Varying a minibinder against Immunity protein 22

The target was Immunity protein 22 from Gimesia, in this sequence: MRFETDGKISLWLFQETADEDLDDDILKTQFGITTYDEDMLEVGGSDEWKMTPLRKVFEPMSYSASWVEDALASAKELGIKKCRRAFLILNFAYDPQKVQNPLPADPVFLGVFDYADDD

The starting minibinder was: VELNFKTPEEFIEQVLEAYGQGVALSELSKEQLRNIVRQLRRISRDSRDMREALRELKYRVAERFGEETAREAARTLRRAMARLR

Every structure and outcome here was computed by prediction, and none was confirmed by experiment.

The first design carried two binder mutations, Arg41→Pro and Arg51→Lys. Honestly, the prediction looked like a step backward. Arg41, on helix 2, had formed a salt bridge with target Asp47, while Arg51, on helix 3, had paired with target Glu42 and hydrogen-bonded to target Ser62. The variant could not be placed reliably on the target. Proline can disrupt a helix, and lysine offers fewer hydrogen bonds than arginine, so either could have been responsible.

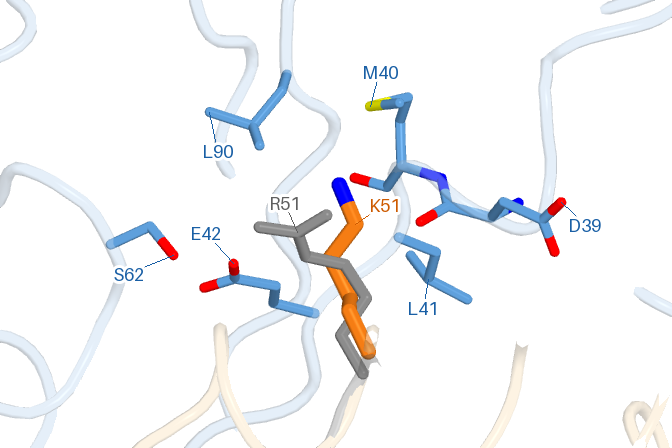
Arg51→Lys is overlaid on the earlier pose, with the old side chain gray, the new one orange, and target residues including Asp39, Glu42 and Ser62 blue. The close-ups each come from a single predicted structure, whose polar contacts are dashed; the description keeps to bonds found in a majority of the models.

In the Arg55→Gln variant, the binder's predicted hold on the target was stronger. Arginine at this helix 3 position had rested against target Asp39. Glutamine kept that contact and added a hydrogen bond to the Asp39 backbone, which may have helped, as may a new salt bridge between binder Arg34 and target Glu20. This design became the incumbent, the one on which further mutations were made.

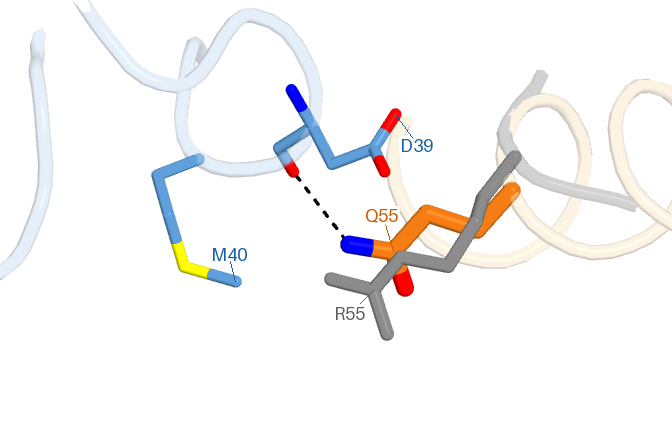
Arg55→Gln is shown beside target Asp39 and Met40.

Next came Ser47→Ile with Met81→Ser, and the predicted effect was much weaker binding. Binder Ser47, on helix 3, had sat against target Glu42 and Met61, its backbone hydrogen-bonded to that of target Pro60. Binder Met81, on helix 4, had made a backbone hydrogen bond to target Arg85. No dependable arrangement emerged for the variant, and the two mutations could not be judged separately.

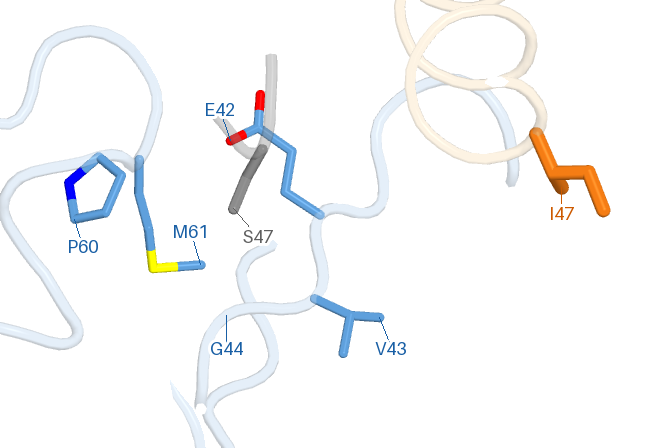
Ser47→Ile is overlaid on the earlier pose near target Glu42, Pro60 and Met61.

It seemed from the model that Leu84→Lys, placed in the incumbent, was very unfavorable to binding. This leucine, in the binder's tail, had touched target Glu20 and hydrogen-bonded through its backbone to target Arg85. You might expect lysine to suit a neighboring glutamate, but the complex became uncertain. Perhaps the position needed a nonpolar side chain more than a complementary charge.

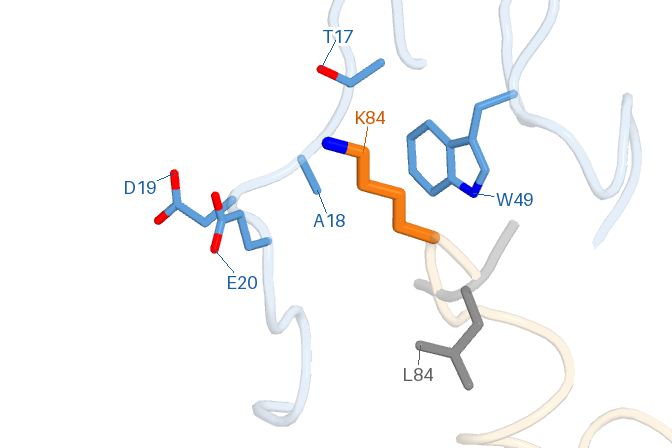
Leu84→Lys is shown with target Asp19, Glu20 and Trp49.

With Ser47→Asn, binding was expected to be poorer. Serine's contacts with target Glu42, Pro60 and Met61 gave way to a placement too doubtful to interpret. Asparagine is also polar, but it is larger, and it may have crowded a spot where the two backbones came close.

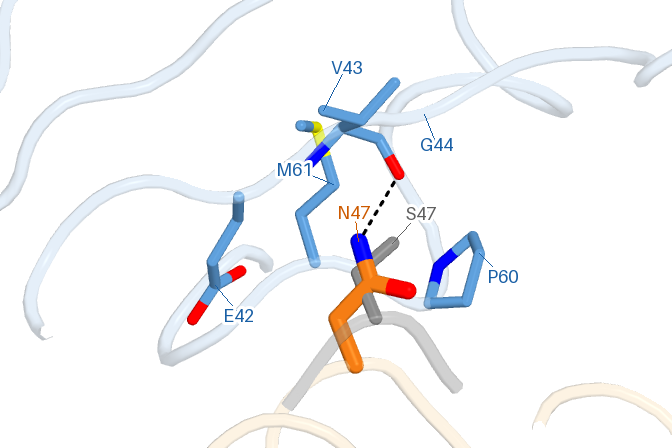
Ser47→Asn is shown among target Glu42, Pro60 and Met61.

The Ser47→Gly variant, modelled with the target, was seemingly a much weaker binder, with no well-defined position. Crowding could not explain this one. Glycine removes the side chain that may have supported the contacts with target Glu42 and Met61, and it tends to loosen helices. Serine apparently offered a useful size between too little and too much.

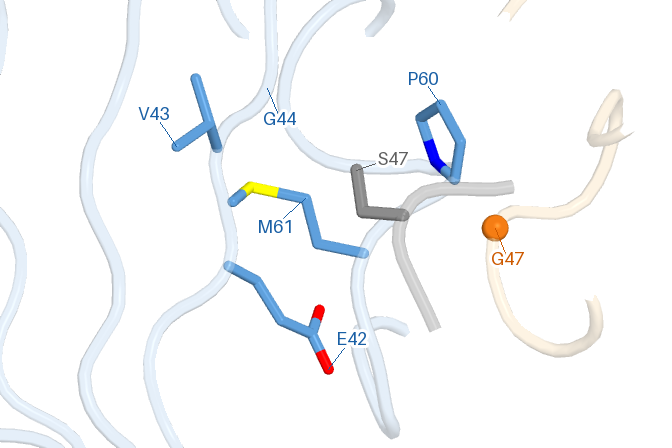
Ser47→Gly is overlaid on the earlier pose beside target Glu42, Pro60 and Met61.

Arg41→Asn was then combined with Leu84→Phe, and frankly, the mutant looked like a setback in the prediction. Asparagine lacks the charge for the salt bridge to target Asp47, and phenylalanine put a rigid ring where leucine had met target Glu20. The new contacts could not be trusted, and neither mutation could be singled out.

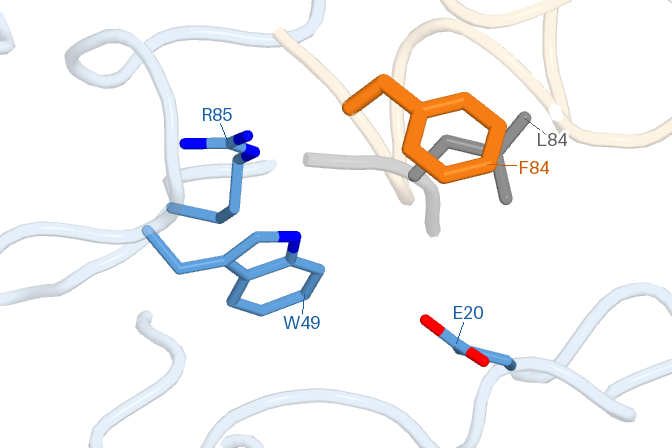
Leu84→Phe is shown with target Glu20, Trp49 and Arg85.

In the variant with Arg51→Glu and Arg78→Lys, the computed hold on the target was far weaker. Binder Arg51 had lain against target Asp39, Met40 and Glu42. Binder Arg78, on helix 4, had formed salt bridges with target Glu38 and Asp39 and hydrogen-bonded to the Glu38 backbone. No convincing complex remained. Reversing a charge beside this acidic patch was a plausible cause, though the shorter lysine could have contributed.

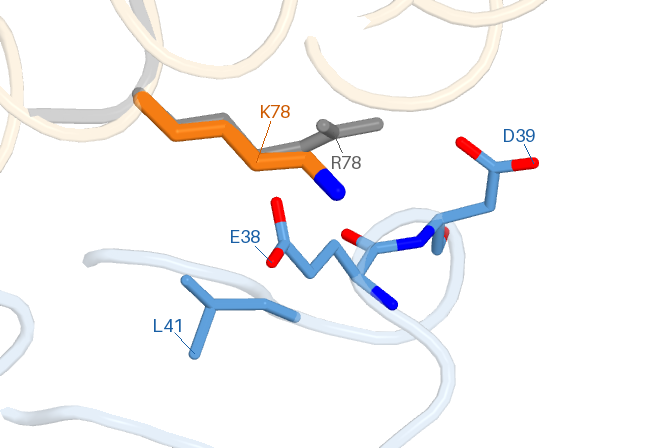
Arg78→Lys is overlaid on the earlier pose near target Glu38, Asp39 and Leu41.

The predicted effect of Arg51→Asp alone was that binding got much weaker. Aspartate could not replace arginine's salt bridge to target Glu42, and the binder had no clear seat on the target. Repulsion from target Asp39 and Glu42 seemed likely. All three designs that replaced Arg51 had lost ground, but only this one isolated the position.

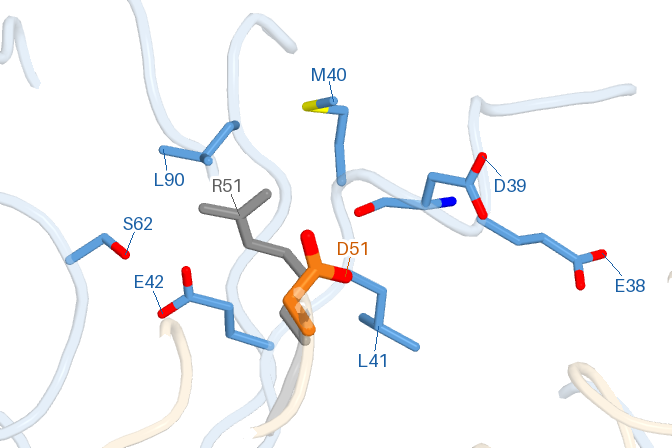
Arg51→Asp is overlaid on the earlier pose among target Asp39, Met40, Glu42 and Ser62.

Leu84→Glu, when modelled in the incumbent, seemed highly unfavorable to binding. It put a negative charge where leucine had touched target Glu20, and it left the binding arrangement unresolved. Repulsion is a tempting explanation, but lysine had also fared badly, so the loss of nonpolar character fitted both results better.

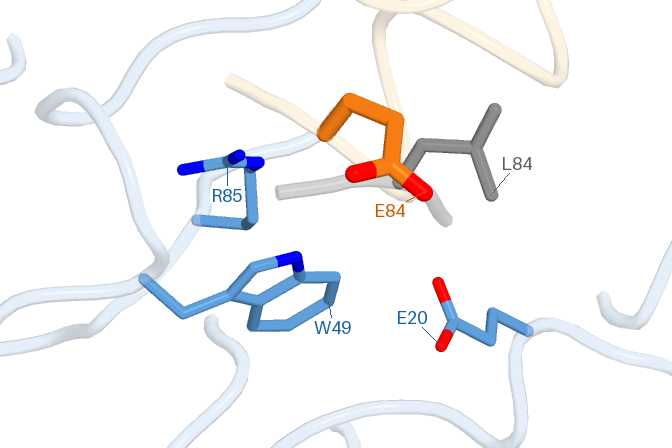
Leu84→Glu is shown beside target Glu20, Trp49 and Arg85.

When Leu84→His was made, binding was predicted to be poorer, though the drop was smaller than with lysine or glutamate. Again, no reliable structure showed what became of the contacts with target Glu20 and Arg85. A flat, polar ring was apparently no substitute for leucine's branched hydrocarbon.

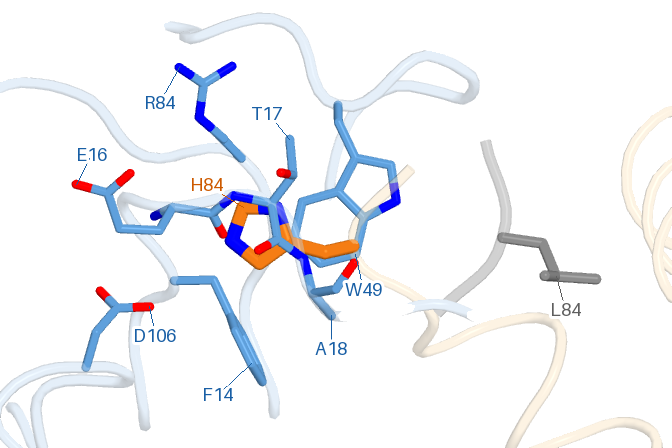
Leu84→His is overlaid on the earlier pose near target Thr17, Ala18, Trp49 and Arg84.

The variant with Ala82→Leu and Arg85→Pro, modelled in the complex, was seemingly a far stronger binder. On helix 4, Ala82 had packed against only target Phe87. Leucine reached target Phe14, Ile26 and Val43 as well, and kept the backbone hydrogen bond to target Arg85. At the binder's tip, its own Arg85 had touched target Glu48 and Trp49 and hydrogen-bonded to the Glu48 backbone, whereas proline lay against target Ala18, Glu20 and Trp49.

Leucine plausibly filled a hydrophobic pocket, and proline may have steadied the tail, but neither was tested alone. Elsewhere, binder Arg79 gained a salt bridge to target Asp25, and binder Arg38 came against target Asp47. Both mutations were carried forward with Gln55 in the new incumbent.

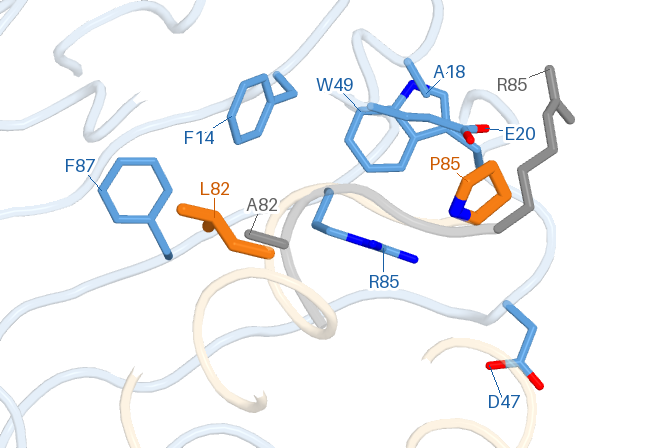
Ala82→Leu and Arg85→Pro are shown with target Phe14, Ala18, Glu20, Trp49 and Phe87.

The Arg34→His mutant honestly looked like a step backward in predicted binding. Arginine had reached from helix 2 to form a salt bridge with target Glu20, while the shorter, mostly neutral histidine only grazed target Glu48. Binder Arg83 gained a salt bridge to target Asp24, but binder Arg38 and Arg41 lost their packing against target Asp47, and binder Leu82 lost touch with target Ile26. The cost may therefore have spread beyond one ion pair.

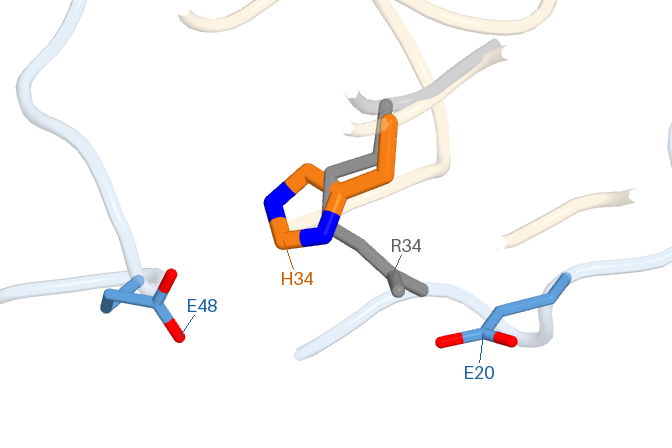
Arg34→His is shown with target Glu20 and Glu48.

In the Asp46→Lys variant, the modelled hold on the target was essentially unchanged. Aspartate, in the binder loop before helix 3, had leaned on target Pro60, and lysine just brushed it. Neither made a salt bridge to the target, which may be why reversing the charge mattered so little. The incumbent stayed.

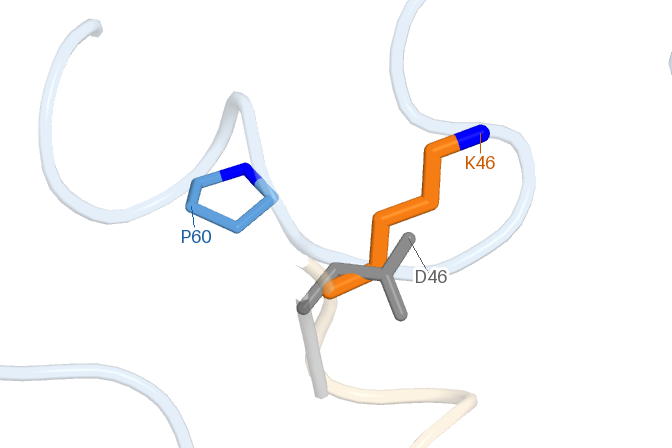
Asp46→Lys is shown beside target Pro60.

The expected effect of Gln55→Lys was neither stronger nor weaker binding. Lysine still lay against target Asp39 but lost the hydrogen bond to its backbone. A positive charge near that aspartate may have made up the difference. The mutation was not kept.

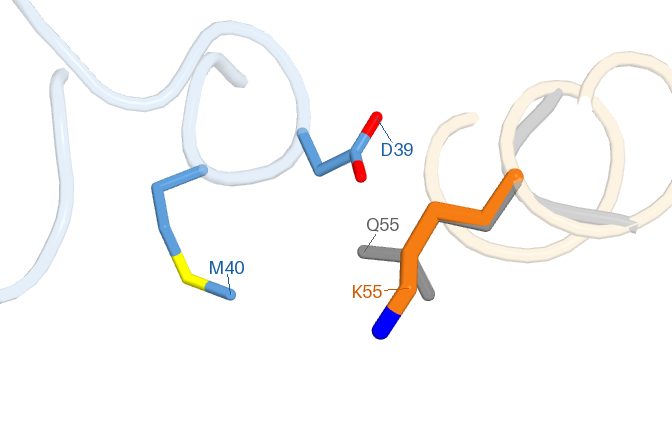
Gln55→Lys is shown with target Asp39 and Met40.

It seemed that Gln55→Arg, placed in the incumbent, was inconsequential for predicted binding. It restored the starting residue, which touched target Asp39 without the hydrogen bond. Recall that the opposite mutation had helped earlier. The local contacts did not explain the difference, though glutamine's advantage may have depended on the rest of the interface.

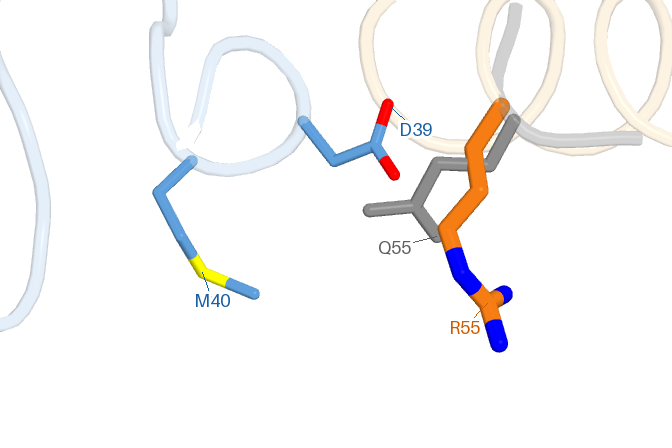
Gln55→Arg is shown next to target Asp39 and Met40.

So the best design overall carried Arg55→Gln, Ala82→Leu and Arg85→Pro. Its interface was modelled with confidence, and it was predicted to bind far better than the start. Its sequence was: VELNFKTPEEFIEQVLEAYGQGVALSELSKEQLRNIVRQLRRISRDSRDMREALQELKYRVAERFGEETAREAARTLRRAMLRLP

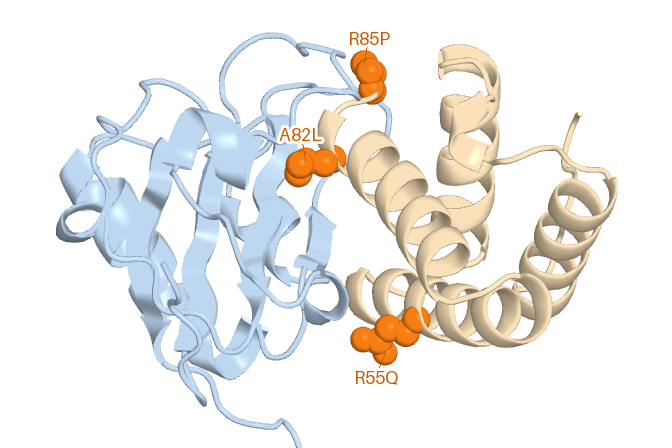
The whole final complex is shown with the target pale blue, the binder pale orange, and binder Gln55, Leu82 and Pro85 as orange spheres.

What, then, did this target want? The predictions favored positive side chains facing its many acidic residues. The clearest cases were binder Arg51 against target Glu42 and binder Arg34 against target Glu20. Binder Arg41 paired with target Asp47, and binder Arg78 with target Glu38 and Asp39, although those two were only changed alongside other mutations. The predictions also favored nonpolar packing at the binder's C-terminal end, with Leu84 retained and with Leu82 and Pro85 taken together, the former among target Phe14, Ile26, Val43 and Phe87 and the latter against target Trp49. At binder position 47, where the backbones met, they preferred a small serine.

Binder position 46 accepted either aspartate or lysine, and in the final setting position 55 accepted glutamine, lysine or arginine. The things to avoid, by these predictions, were an acidic residue at binder position 51, histidine at 34, a charged or polar replacement at 84, and either glycine or added bulk at 47.